Biochemist: This site on a bacterial family 2 glycosyltransferase mixes acidic and basic side chains with a few nonpolar ones. How does an antibody Fv complement one charge without crowding its neighbor?

Target: MTEQHPLVSIVIPCYNHAQFVQETIQSVIDQDYENIELIIIDDGSKDNSVEVIQEMIPACEERFVRFEFRYRPNKGLCATLNEALEWCEGEYFSPIASDDILISHKTRKQVCL

Starting Fv: VH: EVQLVESGGGLVKPGGSLKLSCTASGFTFSKRQMSWVRQTPEKRLEWVAFISPSSSEIYYPDTVKGRFTISRDNAENTLYLQMSSLKSEDTAIYYCARGGYSPFQYWGLGTTLTVSS VL: DIQMTQSPSSLSASLGGRVTITCKASQDIEKYLAWYQHKPGKGPRLLIHYASLLGPGIPSRFSGSGSGRDYSFSISNLEPEDVATYYCLQLGSDPSFGAGTKLELK

Co-folded model of the target and the binder:
Amino acid sequence: MTEQHPLVSIVIPCYNHAQFVQETIQSVIDQDYENIELIIIDDGSKDNSVEVIQEMIPACEERFVRFEFRYRPNKGLCATLNEALEWCEGEYFSPIASDDILISHKTRKQVCL
Amino acid sequence: EVQLVESGGGLVKPGGSLKLSCTASGFTFSKRQMSWVRQTPEKRLEWVAFISPSSSEIYYPDTVKGRFTISRDNAENTLYLQMSSLKSEDTAIYYCARGGYSPFQYWGLGTTLTVSS
Amino acid sequence: DIQMTQSPSSLSASLGGRVTITCKASQDIEKYLAWYQHKPGKGPRLLIHYASLLGPGIPSRFSGSGSGRDYSFSISNLEPEDVATYYCLQLGSDPSFGAGTKLELK
């Protein structure tokens, strides 16, 4: 069972990163910190970002205490982060670019700070 | 499981008012975007209103803007649609809908409004 | 305002057969298109989203395709439970639905 650790909200805004976003999502799945919720918002990608994110949904639903994927026409990064923040319930908020990769202990270290 | 139950429909004369309710269960209501969609007697589906989780974003089509007000009570897991200045063309089955992969992923069974003299 | 032209308005087809329904948007909707099944006395059911992606729990005999302004939806191996009205929905801007296609079995 999960220890009594604060909930961390991780947010992936995505725009035109079909080549990278699966690795980004996998790096969040691979965090050694367990109590994570994840929201991914595709902000109007023109490439195959939505399709490749869809492929990861089963793994995300298994790994995270709460998970959501949304897609819609482009509104910009600030609007996307504000939309995600409204969804988040965690004590900590951690946005990650859809072409970035977290090392496995990064979430645990952020909580301890 | 997601459940949405609409209520409050009935018969109203033109120019009248009515408030619909939708009670939600099986998900965290306060964190979900909600909408109203209606089906006319001609079997057309029409989006009617949208509300964000905190009520900070609210949208309507021009056909109902100024006459309909969407609202929510997150403590009671309830979505509302206050309708005023009702017209015969507002006669429809009204559904509440919760977003997911699509803004209208889960739907209730609907409640019927009839606007007739 | 994006207008959706859905064709045909009605269909009659045999069990085990295949049907195709189309929707054409008045402008490019960039695959922001969904397909719904609606039966009397029930709420609509999401079948396809993002033009081609299956909704949760939807069997693969339902399929969708298209891009730009032109979209298609197909049902293969028709079953009695498929008797319903089908709607496309565009989400490229303020939501709007096609007029619907009533499917009947012969």

Structural biologist: Every structure and outcome here is computed, not measured. HC and LC mark the antibody's heavy and light chains, each numbered sequentially; all other residues are the target's.

Biochemist: What does HC Ser54Pro/LC Leu53Arg do?

Structural biologist: It is predicted to weaken binding greatly. In the parent sequence, our best so far, HC Ser54 hydrogen-bonds to Glu86 and LC Leu53 rests against Gln54. The candidate has no reliable pose, so neither swap can be singled out.

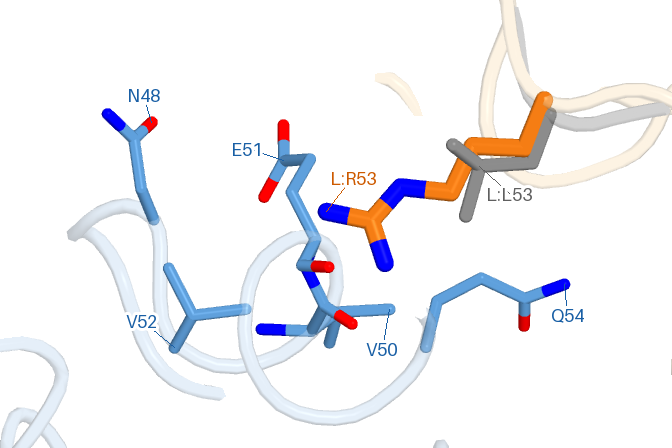
LC Leu53Arg overlaid on the parent pose near Val50, Glu51 and Gln54, with the old side chain gray, the new orange and target residues blue. Only one of the repeated predictions is pictured each time, with dashes for its possible hydrogen bonds; a bond that most other predictions lack is treated as absent in the text.

Biochemist: And HC Ser52Lys/LC Leu91Ile?

Structural biologist: The pair is predicted to be neutral. HC position 52 goes from no stable contact to sitting near the like-charged Lys75, while either LC side chain merely grazes Pro73.

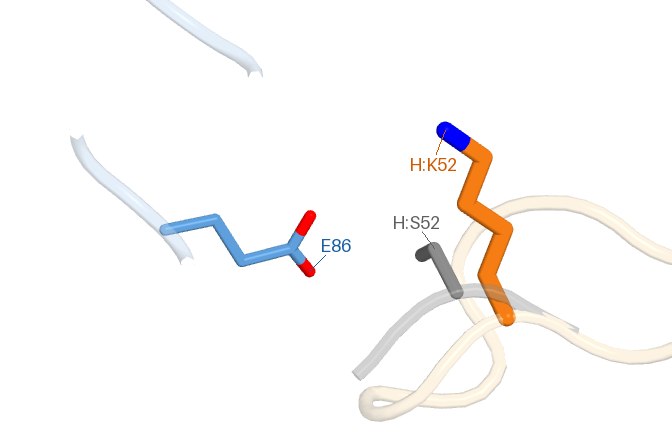
HC Ser52Lys, shown with Glu86.

Biochemist: What about LC Leu53Phe?

Structural biologist: Predicted binding is stronger. Leucine reaches only Gln54, whereas phenylalanine also covers Val50 and Glu51. The broader ring probably buries more of this helix, outweighing HC Tyr101's lost contact with Ile57. This becomes the parent sequence.

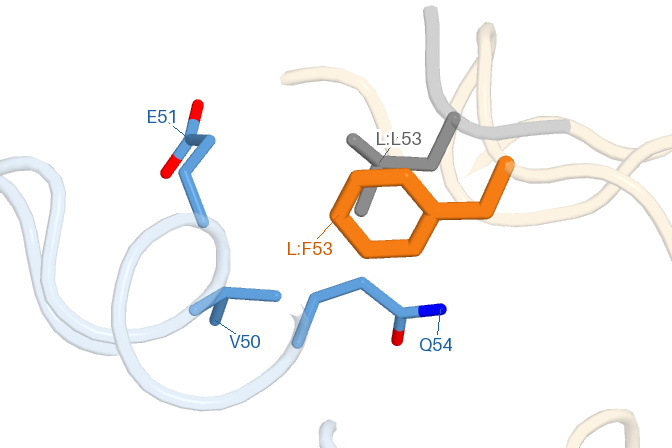
LC Leu53Phe beside Val50, Glu51 and Gln54.

Biochemist: How does HC Thr28Ala/Gly100Lys fare?

Structural biologist: Predicted binding is essentially unchanged. HC Thr28 gives up only a glancing contact with Glu89, and HC position 100 engages nothing consistently as glycine or lysine.

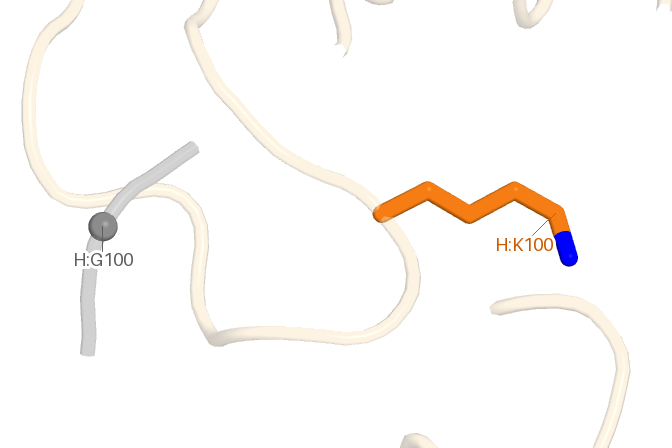
HC Gly100Lys, with the old binder overlaid on the new pose and no target residue near enough to draw.

Biochemist: And HC Tyr101Glu/LC Leu91Asn?

Structural biologist: The calculation disfavors it. HC position 101 keeps its backbone hydrogen bond to Tyr71 but loses the one to Glu61, an acid that glutamate would presumably suit poorly. LC position 91 still just brushes Pro73, though its share is unresolved.

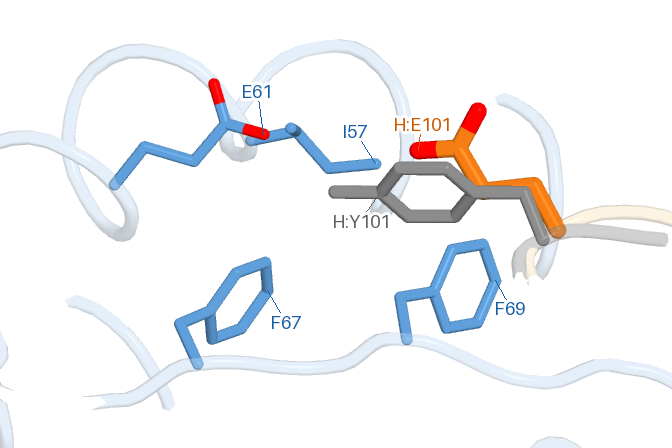
HC Tyr101Glu amid Ile57, Glu61, Phe67 and Phe69.

Biochemist: What happens with HC Tyr101Phe/LC Glu30Val?

Structural biologist: This is predicted to be deleterious. HC Phe101 lacks tyrosine's hydrogen bonds to Glu61 and Tyr71 and only skims the surface. LC Val30 loses glutamate's packing and salt bridge with Lys46. Either loss could be responsible.

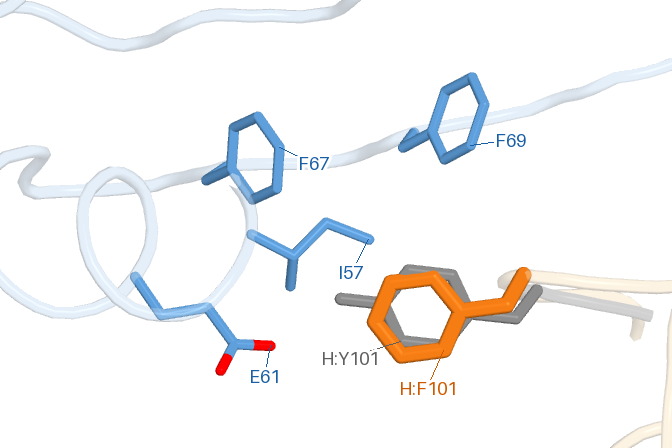
HC Tyr101Phe with Ile57, Glu61, Phe67 and Phe69.

Biochemist: And HC Ser54Thr/LC Tyr50Arg?

Structural biologist: Predicted binding is much weaker. HC Thr54 keeps the Glu86 hydrogen bond and adds packing. LC Arg50 retains tyrosine's contacts with Val50 and Tyr71 and gains a salt bridge to Glu51. These contacts don't explain the drop.

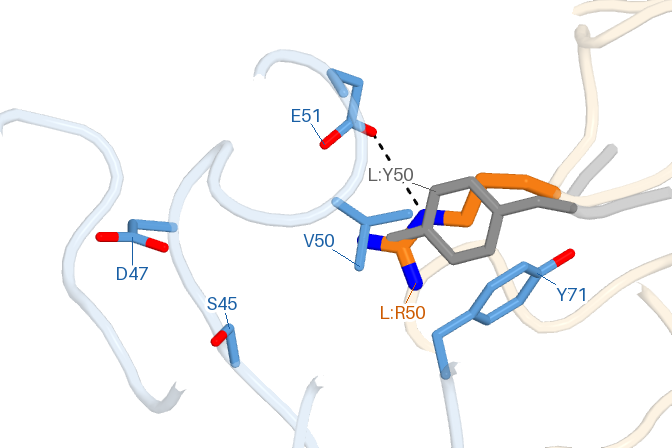
LC Tyr50Arg near Val50, Glu51 and Tyr71.

Biochemist: What of HC Ser102Gln/LC Gly92Tyr?

Structural biologist: It is predicted to strengthen binding. HC Ser102 has no lasting contact, but the longer glutamine lies against Arg70. HC Tyr101 trades its backbone bond to Tyr71 for packing on Arg72 and Lys75 and a hydrogen bond to Lys75. LC Tyr92, like glycine, scarcely meets Pro73. The HC loop's new contacts may explain the gain, but neither swap is isolated. Both enter the parent sequence.

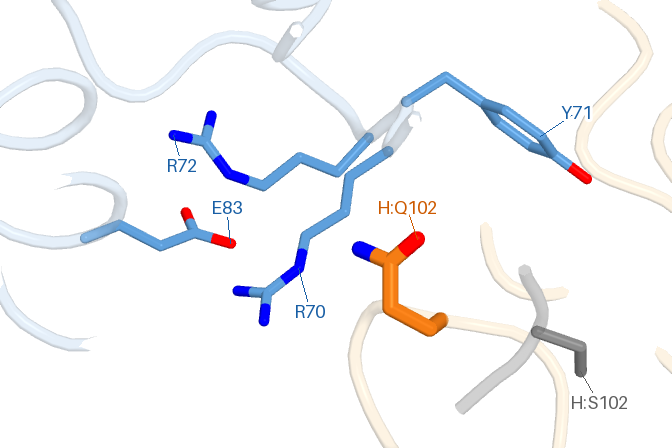
HC Ser102Gln among Arg70, Tyr71, Arg72 and Glu83.

Biochemist: How about HC Pro103Glu/LC Tyr32Arg?

Structural biologist: The calculation strongly disfavors it. LC Tyr32 lies against Tyr71, Arg72 and Pro73 and hydrogen-bonds to the Arg72 backbone; arginine makes only fleeting contacts. HC Glu103 hydrogen-bonds to Tyr71, which proline only grazes, and HC Gln102 also engages Tyr71. Those gains apparently cannot offset losing the ring and HC Tyr101's bond to Lys75.

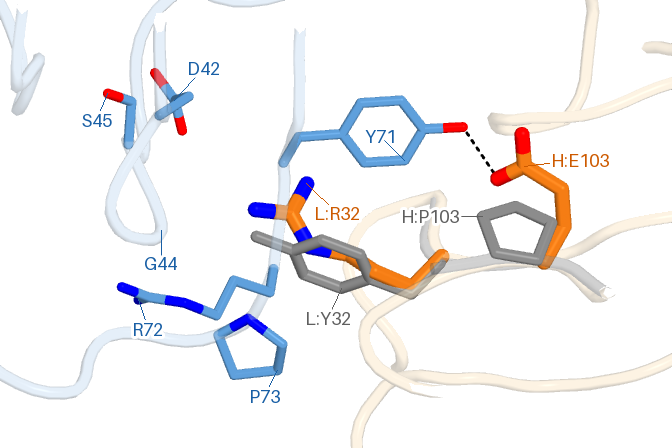
LC Tyr32Arg and HC Pro103Glu near Gly44, Tyr71, Arg72 and Pro73.

Biochemist: And HC Thr28Val?

Structural biologist: The swap is predicted to be neutral. Both similarly sized side chains only brush Glu89, so the hydroxyl seems dispensable.

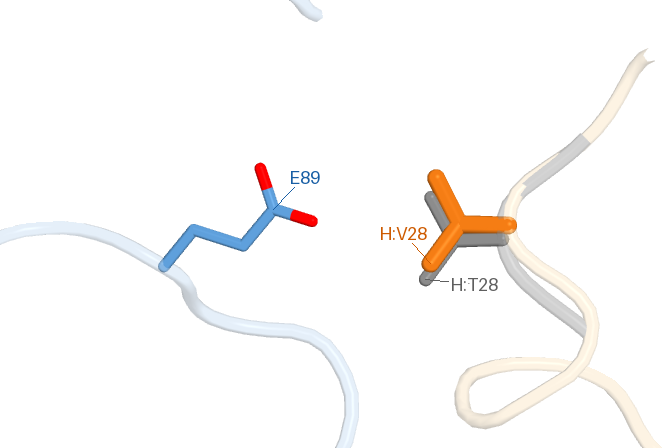
HC Thr28Val beside Glu89.

Biochemist: What does LC Glu30Asp/Phe53Leu give?

Structural biologist: Weaker predicted binding. The shorter LC Asp30 keeps the Lys46 salt bridge but loses the packing, and LC Leu53 retreats from Val50 and Glu51 to Gln54 alone. Despite new contacts elsewhere with Tyr71 and Glu51, the result fits the earlier preference for phenylalanine.

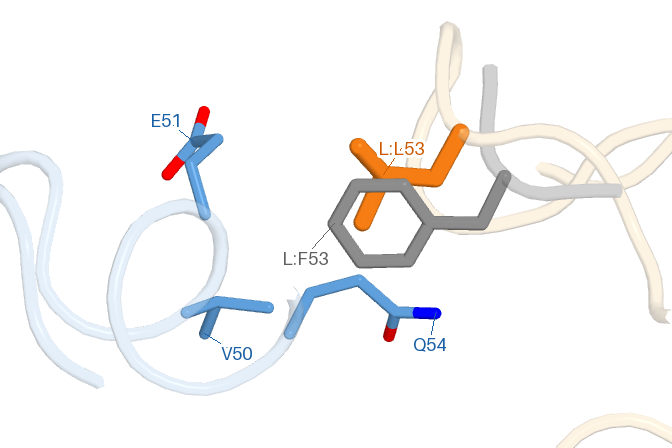
LC Phe53Leu against Val50, Glu51 and Gln54.

Biochemist: And HC Thr28Arg/Arg32Gln?

Structural biologist: The calculation favors it. Where threonine hardly reaches Glu89, HC Arg28 forms a salt bridge and packs against both Glu89 and the like-charged Arg66. HC Gln32 replaces a salt bridge to Glu68 with a hydrogen bond, removing a positive charge near Arg70. HC Lys31 gains a backbone bond to Arg70, and HC Gln102 and Pro103 engage Tyr71, though HC Tyr101 loses its Lys75 bond. Relocating the charge plausibly helps, and both swaps join the parent sequence.

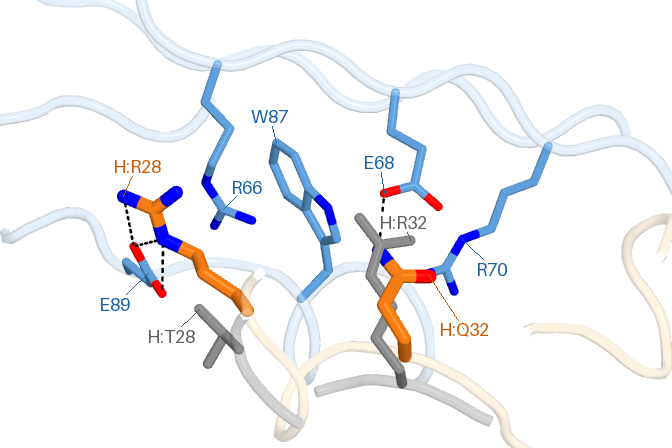
HC Thr28Arg/Arg32Gln with Arg66, Glu68, Arg70 and Glu89.

Biochemist: What about HC Arg28Pro/LC Tyr50His?

Structural biologist: It is predicted to weaken binding. HC Pro28 forfeits arginine's contacts with Arg66 and Glu89. LC His50 preserves tyrosine's contacts and adds a hydrogen bond to Glu51, so losing arginine looks the likelier cause.

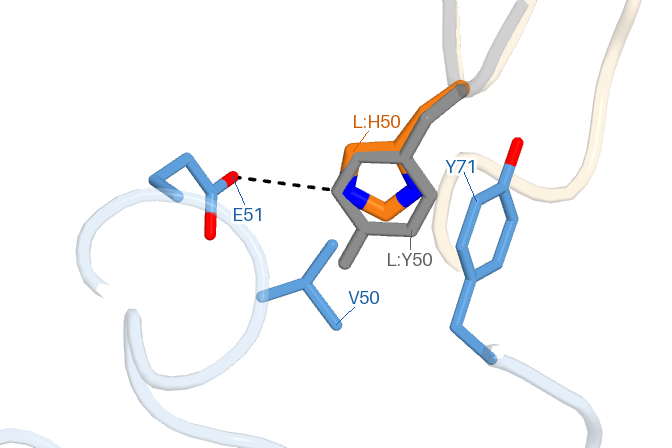
LC Tyr50His near Val50, Glu51 and Tyr71.

Biochemist: And HC Gln102Glu/LC Lys31Arg?

Structural biologist: The pair is predicted to be deleterious. HC Glu102 gains a salt bridge to Arg70, but loses glutamine's bond to the Tyr71 backbone and sits near Glu68 and Glu83, which may repel it. LC position 31 pairs with Glu51 either way.

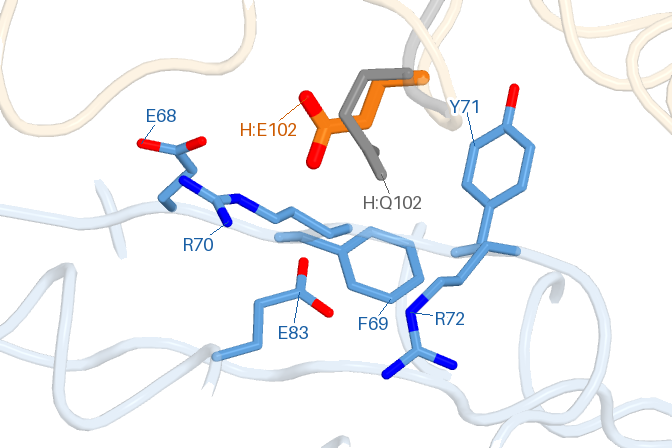
HC Gln102Glu among Glu68, Arg70, Tyr71 and Glu83.

Biochemist: How does LC Phe53Pro fare?

Structural biologist: Predicted binding is weaker. Proline keeps Gln54 but leaves Val50 and Glu51, while LC Tyr50 picks up packing on Glu51 and loses its backbone bond to Tyr71. As with leucine, too little of the helix seems to be covered.

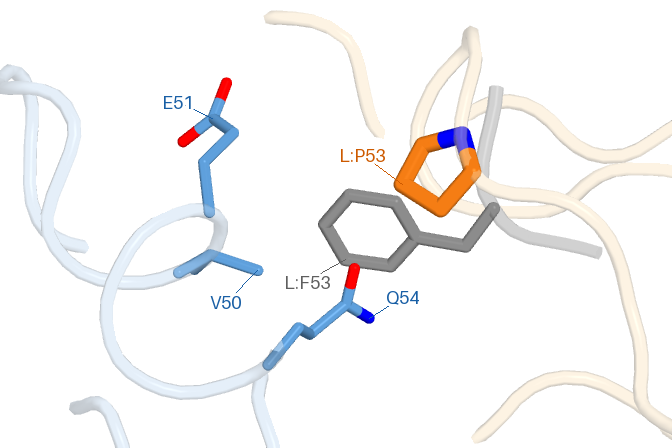
LC Phe53Pro beside Val50, Glu51 and Gln54.

Biochemist: And LC Tyr32Asp/Leu91His?

Structural biologist: It is predicted to be severely deleterious, and no dependable pose emerges. In the parent, LC Leu91 only skims Pro73, whereas LC Tyr32 spans Tyr71 to Pro73. I suspect the missing ring, although both candidates lacking it carry a second swap.

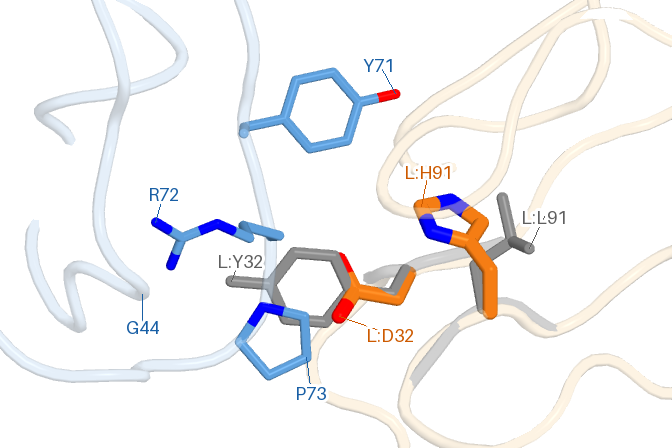
LC Tyr32Asp/Leu91His overlaid on the parent pose near Gly44, Tyr71, Arg72 and Pro73.

Biochemist: What does LC Tyr50Phe do?

Structural biologist: It is predicted to be neutral. Packing on Val50 and Tyr71 and the backbone bond to Tyr71 all persist, suggesting the hydroxyl adds little. The parent sequence stays.

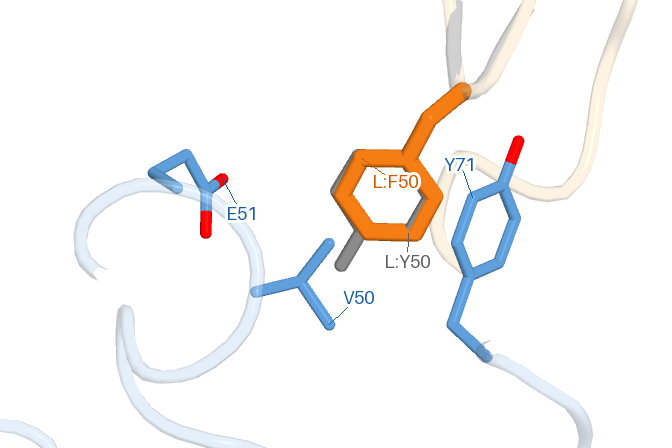
LC Tyr50Phe with Val50, Glu51 and Tyr71.

Biochemist: Which sequence comes out best overall?

Structural biologist: The one carrying HC Thr28Arg/Arg32Gln/Ser102Gln and LC Leu53Phe/Gly92Tyr. Its interface is confidently modelled, and its predicted binding is far stronger than the starting Fv's.

Best Fv: VH: EVQLVESGGGLVKPGGSLKLSCTASGFRFSKQQMSWVRQTPEKRLEWVAFISPSSSEIYYPDTVKGRFTISRDNAENTLYLQMSSLKSEDTAIYYCARGGYQPFQYWGLGTTLTVSS VL: DIQMTQSPSSLSASLGGRVTITCKASQDIEKYLAWYQHKPGKGPRLLIHYASFLGPGIPSRFSGSGSGRDYSFSISNLEPEDVATYYCLQLYSDPSFGAGTKLELK

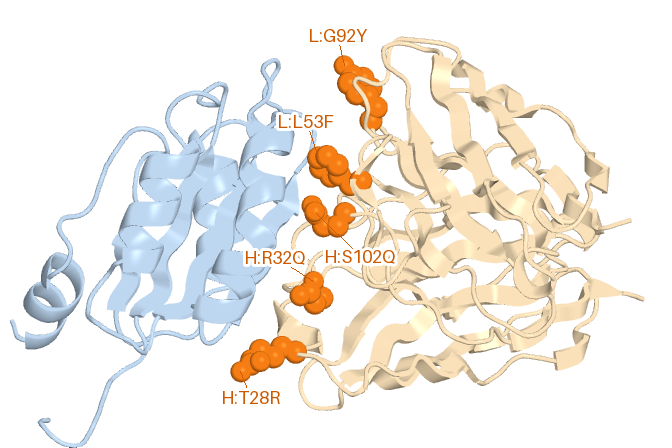
The whole final complex, with the target pale blue, the binder pale orange and side chains that differ from the start as orange spheres.

Biochemist: So what does this target want from a binder?

Structural biologist: The predictions favor aromatic cover at the center: LC Tyr32 over Tyr71 to Pro73, tyrosine or phenylalanine at LC position 50, HC Tyr101 against Arg72 and Lys75, and LC Phe53 across Val50, Glu51 and Gln54. Of these, LC position 53 has the cleanest evidence, from single swaps.

Where the target's charges intermingle, around Glu68, Arg70 and Glu83, the favored candidates carry neutral hydrogen-bonders, HC Gln32 and Gln102. Around the edge they keep salt bridges: HC Arg28 to Glu89, HC Glu57 to Lys75, LC Glu30 to Lys46 and LC Lys31 to Glu51. HC Ser54 holds Glu86, HC Lys31 lies on Trp87 and Glu89, and LC His49 bonds to Tyr71.

The calculations argue against shrinking LC Phe53 and, from paired swaps only, against charges at LC positions 32 and 50 or acids at HC positions 101 and 102. A new salt bridge is not by itself enough to improve predicted binding.